The target is a putative endonuclease from Flavobacteriaceae.

Target sequence: MFFVYILFSKKLNRYYIGFTSNLSQRLDFHHNDTQSRKFTYKAEDWILHFTLECKSKEQAMAIEKHIKAMKSKTYIQNLVKYPEIKHKLLSKYNV

Starting nanobody, numbered sequentially along the chain: EVQLVESGGGLVQAGGSLRLSCVASGITLSTHALAWYRQPPGNERDWVATIYRSYIDYADSVKGRFTVSRDNAKNTLYLQMNSLEPEDTATYYCWDTLSSIWGQGTLVTVSS

Co-folded model of the target and the binder:
Amino acid sequence: MFFVYILFSKKLNRYYIGFTSNLSQRLDFHHNDTQSRKFTYKAEDWILHFTLECKSKEQAMAIEKHIKAMKSKTYIQNLVKYPEIKHKLLSKYNV
Amino acid sequence: EVQLVESGGGLVQAGGSLRLSCVASGITLSTHALAWYRQPPGNERDWVATIYRSYIDYADSVKGRFTVSRDNAKNTLYLQMNSLEPEDTATYYCWDTLSSIWGQGTLVTVSS
Repeated sequence: MFFVYILFSKKLNRYYIGFTSNLSQRLDFHHNDTQSRKFTYKAEDWILHFTLECKSKEQAMAIEKHIKAMKSKTYIQNLVKYPEIKHKLLSKYNV
Repeated sequence: EVQLVESGGGLVQAGGSLRLSCVASGITLSTHALAWYRQPPGNERDWVATIYRSYIDYADSVKGRFTVSRDNAKNTLYLQMNSLEPEDTATYYCWDTLSSIWGQGTLVTVSS
């Protein structure tokens, strides 16, 4: 079981996109006050904005890459607002 | 079909307490990442808290006053709100991040 997930920091006004096989563990990593956090170290206010359950690691990687390539905060906001986008992504990247 | 139904809102004086409930059907809450959001009158929807398995996090503005919890047997998400302030006045929504389903909301009004 793999997930694409997106975090948002209001303080930084920024999104972080990742994928994982263990969402609970990955969320604990991003919110622990540890020196080992690599991408989310700059803020303490990261919240879970979006999740998408994927059937494979390959599907999760493809969707993560797609979302990063859009380089669009509006697109990321729409992922939550319009659930049909999730279904289109799962269908498009059905690998 | 997934449904989320919030309840427990109402009018309360500053310093008071309320407990909100969000009953889910069509999903097993214990395996989903769930959140509380609130929308103050005339404002955007703000994040309040998230729970996923053992992971729990709160907005800074509610830390120490609000507690999120879950009853898996009742498939229900709770938000215990203590030491309420007028700034907590809002419509409160539960949200399932995995299915992207919102509840209908429950209005909390805190009077001074």

Every structure and outcome here is a computed prediction, with nothing measured in a lab.

## Mutant 1: H32R, T97Y, S100L

Together, H32R in CDR1 and T97Y and S100L in CDR3 make a better predicted binder than the starting design, which has no reliable pose. Tyr97 lies against the target's strand residues Leu48, His49 and Thr51. Its side chain hydrogen-bonds to the Leu48 backbone, and its own backbone bonds to target Lys86. Leu100 rests on the target's helical residues Val80, Pro83 and Lys86.

Arg32 makes no consistent contact, so the CDR3 changes are the likelier contributors, though none is tested alone. This mutant becomes the reference, the running best on which new changes are made and judged.

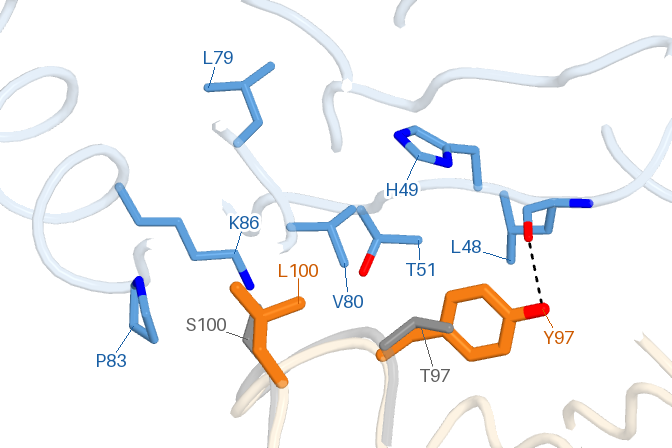
T97Y and S100L, with old side chains gray, new ones orange and target residues, including Leu48, His49, Val80 and Lys86, blue. Here and below, any dashes link polar atoms that lie close in one sampled model; the text goes by what most predictions agree on, which may be fewer bonds.

## Mutant 2: D57N

D57N, in CDR2, gives a better predicted binder. Like the aspartate, Asn57 touches and hydrogen-bonds to target His31, but it also bonds to the backbone of target Trp46. An amide can donate a hydrogen bond where a carboxylate cannot, which may explain the gain. The change joins the reference.

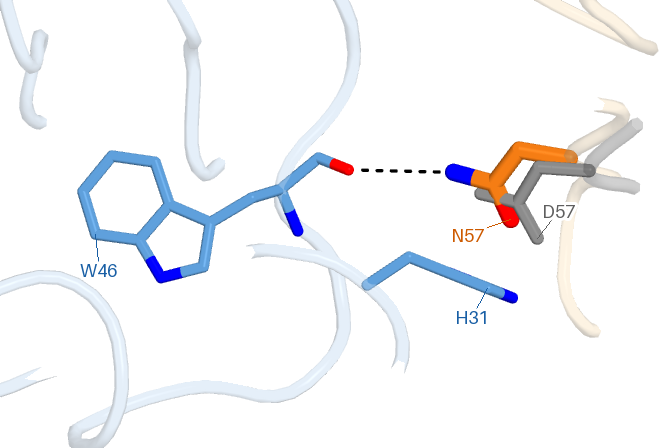
D57N beside target His31 and Trp46.

## Mutant 3: Y52S, Y97I, S99A

Combining Y52S in CDR2 with Y97I and S99A in CDR3 yields a much poorer predicted binder, with no dependable pose. In the reference, Tyr52 covers target Leu23 and Ser24, Tyr97 holds the strand, and Ser99 only grazes target Pro83. Losing the tyrosines is a plausible cause, but the effects cannot be separated. The reference stands.

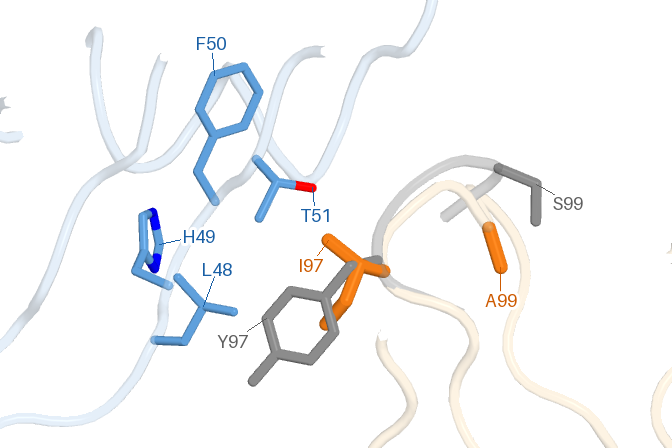
Y97I and S99A laid onto the reference pose, with target Leu48 through Thr51.

## Mutant 4: Y55D

With Y55D in CDR2, the nanobody is a far poorer predicted binder and cannot be placed with confidence. Tyr55 lies across Leu27, Asp28 and His31 on a target helix. Aspartate removes that broad ring and would bring negative charge near Asp28, both probably unfavorable. Tyrosine stays.

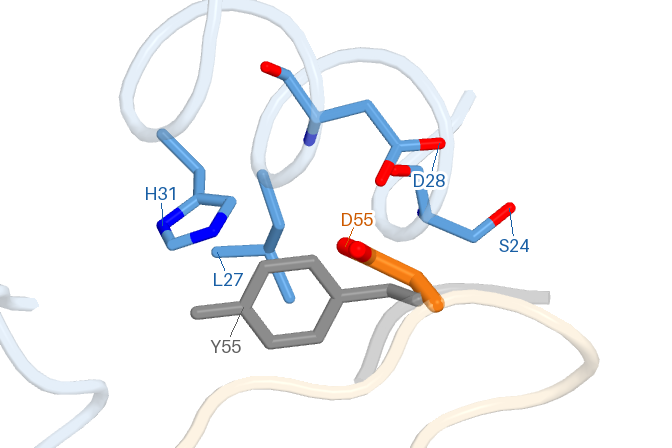
Y55D overlaid on the reference pose, near target Leu27, Asp28 and His31.

## Mutant 5: L98A

The CDR3 change L98A produces a much better predicted binder. Either residue hydrogen-bonds to target Lys86 through its backbone, so the contacts do not explain the gain. Ala98 is carried forward in the reference.

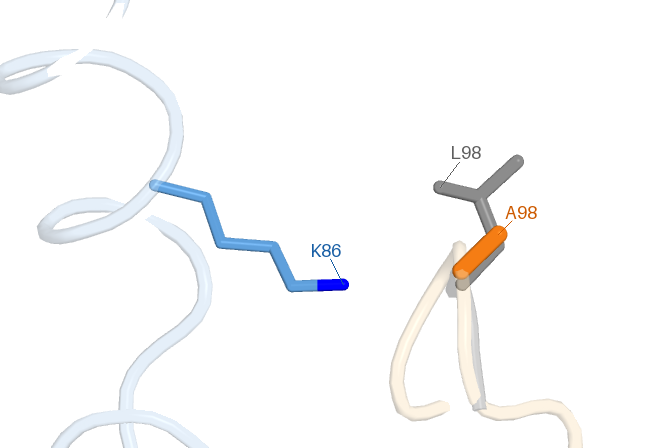
L98A next to target Lys86.

## Mutant 6: Y97H

Y97H makes a much poorer predicted binder and is dropped. Histidine still meets target Leu48, His49 and Thr51 and keeps the backbone bond to Lys86, but the hydrogen bond to the Leu48 backbone disappears. The shorter side chain probably cannot reach as far as the tyrosine hydroxyl.

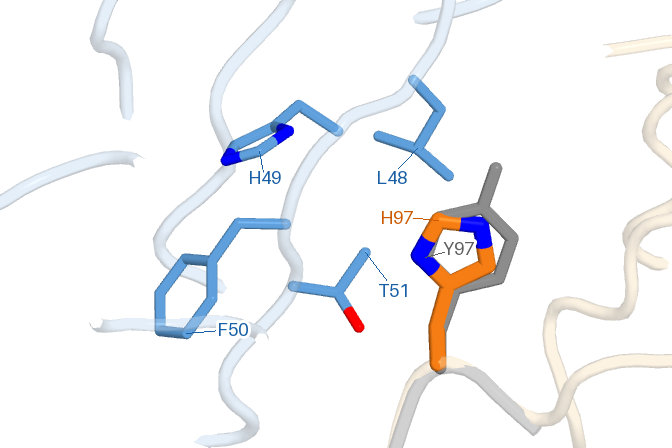
Y97H against target Leu48, His49, Phe50 and Thr51.

## Mutant 7: L100G

The L100G mutant is a far poorer predicted binder. Where leucine fits against target Val80, Pro83 and Lys86, glycine loses Val80 and only brushes the others. This largely nonpolar patch seems to need a side chain to cover it, and glycine may also loosen the loop. Leu100 remains.

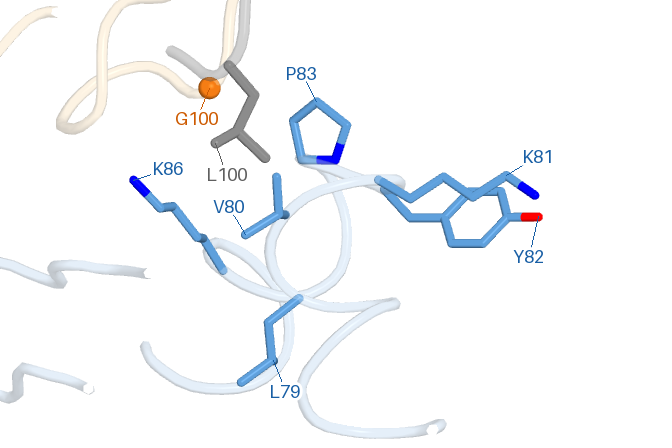
L100G with target Val80, Pro83, Lys86 and their neighbors.

## Mutant 8: Y55F, I56A, N57Y

Changing CDR2 with Y55F, I56A and N57Y gives a poorer predicted binder. Phe55 keeps target Leu27 and Asp28 but loses His31, and Ala56 gives up isoleucine's faint contact with that histidine. Tyr57 touches target His31 and Ile47, and bonds to the backbone of Leu48 instead of Trp46. The new contacts apparently do not repay the losses, though no single change can be blamed. None is kept.

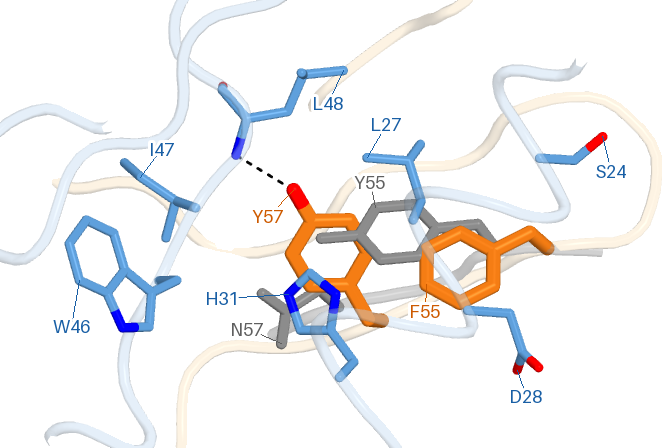
Y55F and N57Y among target Leu27, Asp28, His31, Trp46, Ile47 and Leu48.

## Mutant 9: Y52L, Y97V, L100I

A mutant carrying Y52L, Y97V and L100I is a poorer predicted binder. Leu52 preserves the contacts with target Leu23 and Ser24. Val97 sits on target Leu48, Phe50 and Thr51 without tyrosine's hydrogen bonds, and Ile100 keeps target Val80 and Pro83 but misses Lys86.

Elsewhere, binder Asn57 loses its bond to target Trp46, and binder Asp60 comes near the like-charged target Glu44. Any of these could contribute, and the reference is unchanged.

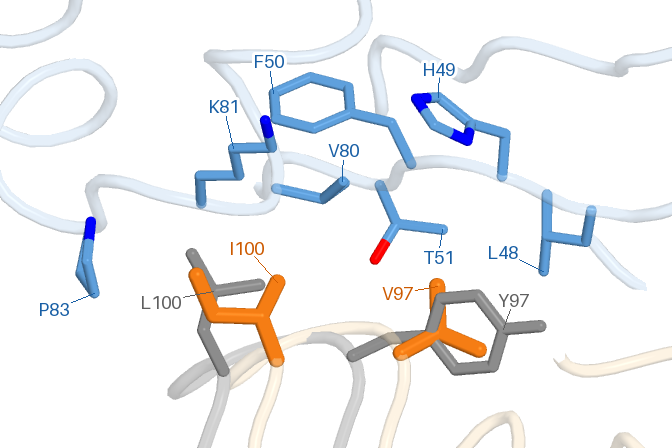
Y97V and L100I with target Leu48, Phe50, Thr51, Val80 and Pro83.

## Mutant 10: Y97D

Y97D results in a poorer predicted binder, and the pose shifts. Asp97 trades tyrosine's contacts for a hydrogen bond to target Thr51 and a salt bridge with Lys86. Binder Tyr37 now reaches target Val80 and Pro83, and binder Glu44 bonds to target Tyr82.

Meanwhile, binder Trp47, Asn57 and Trp95 lose their hold on target Ile47, Trp46 and Val80, respectively. Attractive new polar contacts, it seems, need not make up for a disturbed interface. Tyr97 is retained.

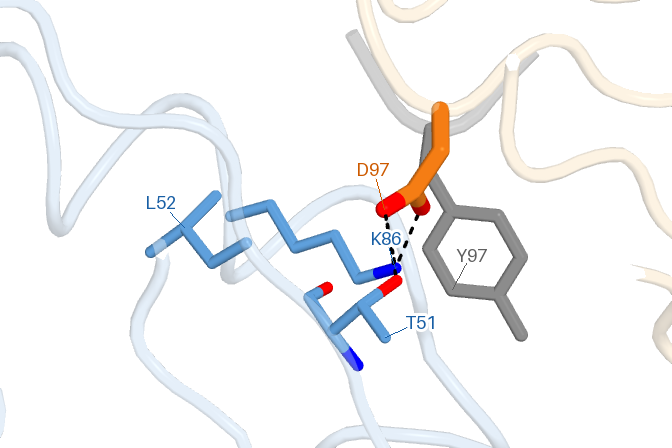
Y97D with the old binder laid onto the new pose, near target Thr51, Leu52 and Lys86.

## Mutant 11: Y52F

Y52F leaves a comparable predicted binder. Phenylalanine covers target Leu23 and Ser24 as tyrosine does, suggesting that the hydroxyl adds little here. The reference keeps Tyr52.

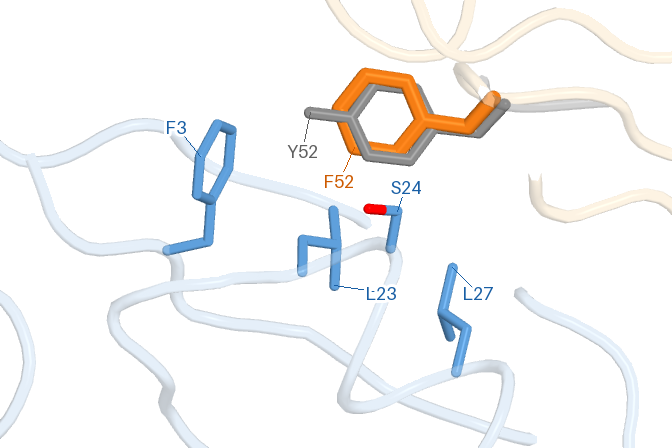
Y52F beside target Phe3, Leu23, Ser24 and Leu27.

## Mutant 12: L100F

With L100F, the design is a much poorer predicted binder. Phenylalanine retains target Val80, Pro83 and Lys86 and even adds Phe50, so lost contacts are not the explanation. The rigid ring may simply fit less well than leucine, which stays.

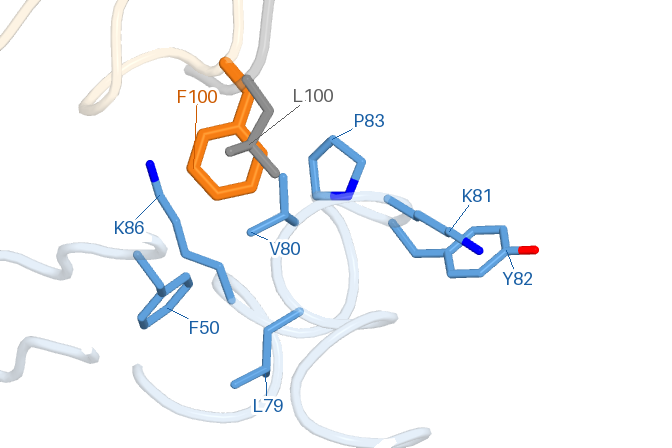
L100F amid target Phe50, Val80, Pro83 and Lys86.

## Mutant 13: R53Q

R53Q, in CDR2, gives about as good a predicted binder as the reference. Both side chains touch target Ser24, and glutamine adds a hydrogen bond to it. Neither that bond nor arginine's charge appears decisive, and Arg53 remains.

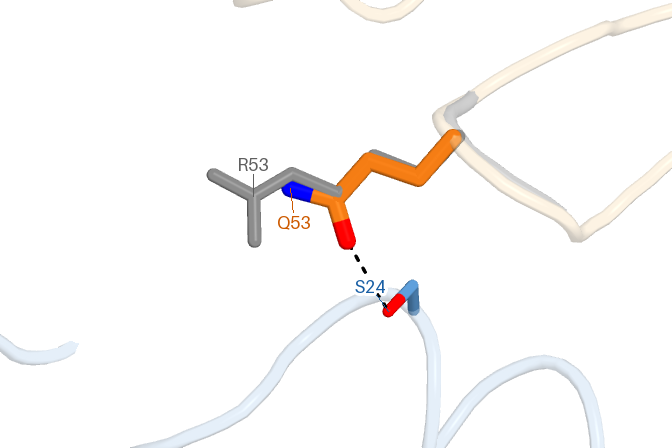
R53Q next to target Ser24.

## Mutant 14: S99I

The S99I mutant is a far poorer predicted binder and is set aside. Serine and isoleucine each just skim target Pro83, leaving the drop unexplained by contacts. A bulky, branched side chain might disturb the shape of CDR3.

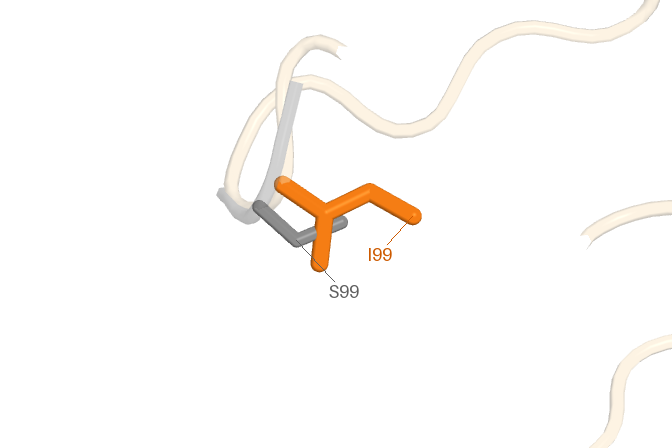
S99I, with no target residue close enough to be drawn.

## Mutant 15: Y97N

Y97N yields a much poorer predicted binder, lacking any trustworthy pose. Asparagine can form hydrogen bonds, but it is probably too short to span target Leu48, His49 and Thr51 and reach the Leu48 backbone as tyrosine does. The change is discarded.

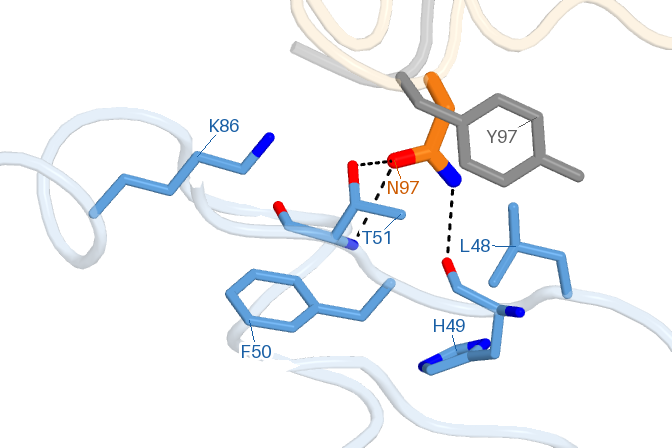
Y97N placed on the reference pose, with target Leu48 through Thr51 and Lys86.

## Mutant 16: Y55L

Introducing Y55L makes a far poorer predicted binder whose placement is uncertain, so Tyr55 stays. Since uncharged leucine fares badly too, charge repulsion is unlikely to be the whole story behind Y55D. The target surface at Leu27, Asp28 and His31 seems to prefer a broad aromatic side chain.

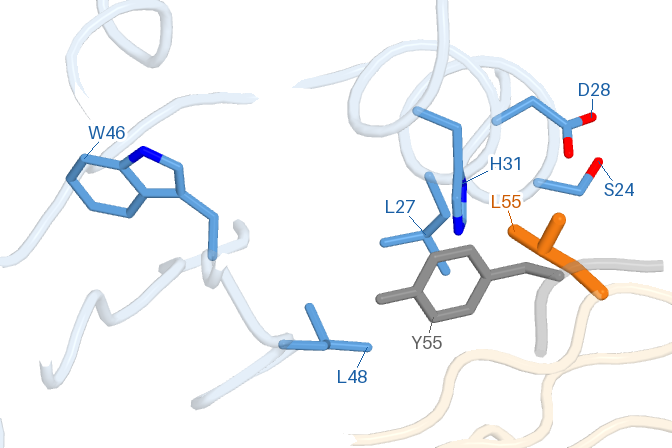
Y55L superimposed on the reference pose, near target Leu27, Asp28 and His31.

## Mutant 17: N57R, Y97I, L100D

N57R, Y97I and L100D together give a much poorer predicted binder with no reliable pose. They replace the side chains that bond to the backbones of target Trp46 and Leu48, and would put a charge by the nonpolar Val80 and Pro83. Each could hurt, but their shares are unknown. None is adopted.

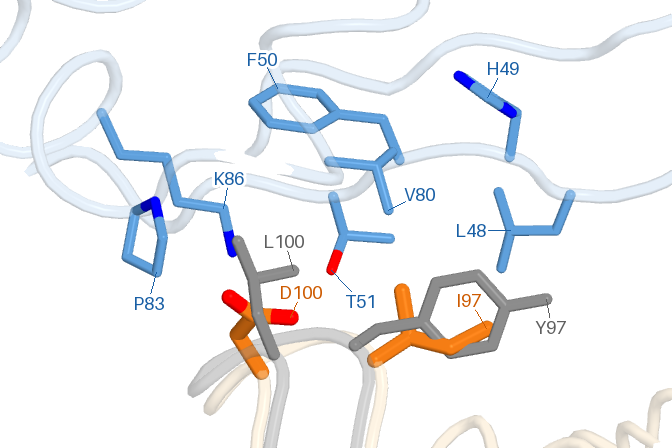
Y97I and L100D laid onto the reference pose, with target Leu48, His49, Val80, Pro83 and Lys86.

## What the target wants

The best design is mutant 5, a far better predicted binder than the start, with a confidently modelled interface. It carries H32R, D57N, T97Y, L98A and S100L.

Final sequence: EVQLVESGGGLVQAGGSLRLSCVASGITLSTRALAWYRQPPGNERDWVATIYRSYINYADSVKGRFTVSRDNAKNTLYLQMNSLEPEDTATYYCWDYASLIWGQGTLVTVSS

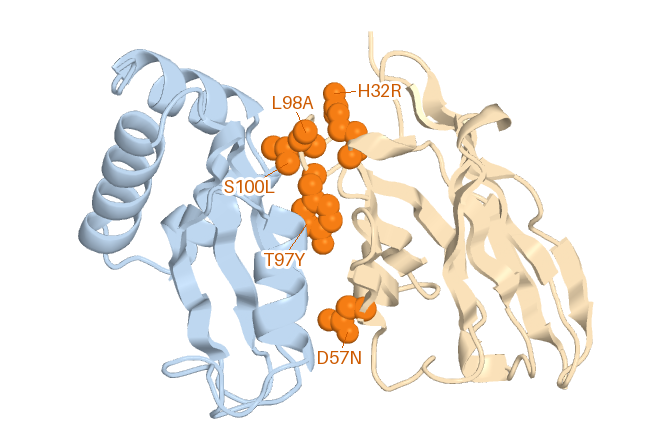
The final complex, with the target pale blue, the binder pale orange and side chains that differ from the start as orange spheres.

In CDR3, the predictions favor tyrosine at 97, which both covers the target strand and bonds to its Leu48 backbone. They favor leucine at 100, a medium-sized nonpolar side chain against target Val80, Pro83 and Lys86. Between these, small residues do best: Ala98, whose backbone bonds to Lys86, and Ser99.

In CDR2, they favor Tyr55 across the target helix and Asn57 reaching the target's Trp46 backbone. Positions 52 and 53 tolerate phenylalanine and glutamine, respectively. Binder Trp47 and Trp95, never varied, add contacts with target Ile47 and Val80.

The predictions argue against shortening residue 97, removing the ring at 55, placing glycine or phenylalanine at 100, and adding bulk at 98 or 99. An extra contact or salt bridge does not by itself make a better predicted binder.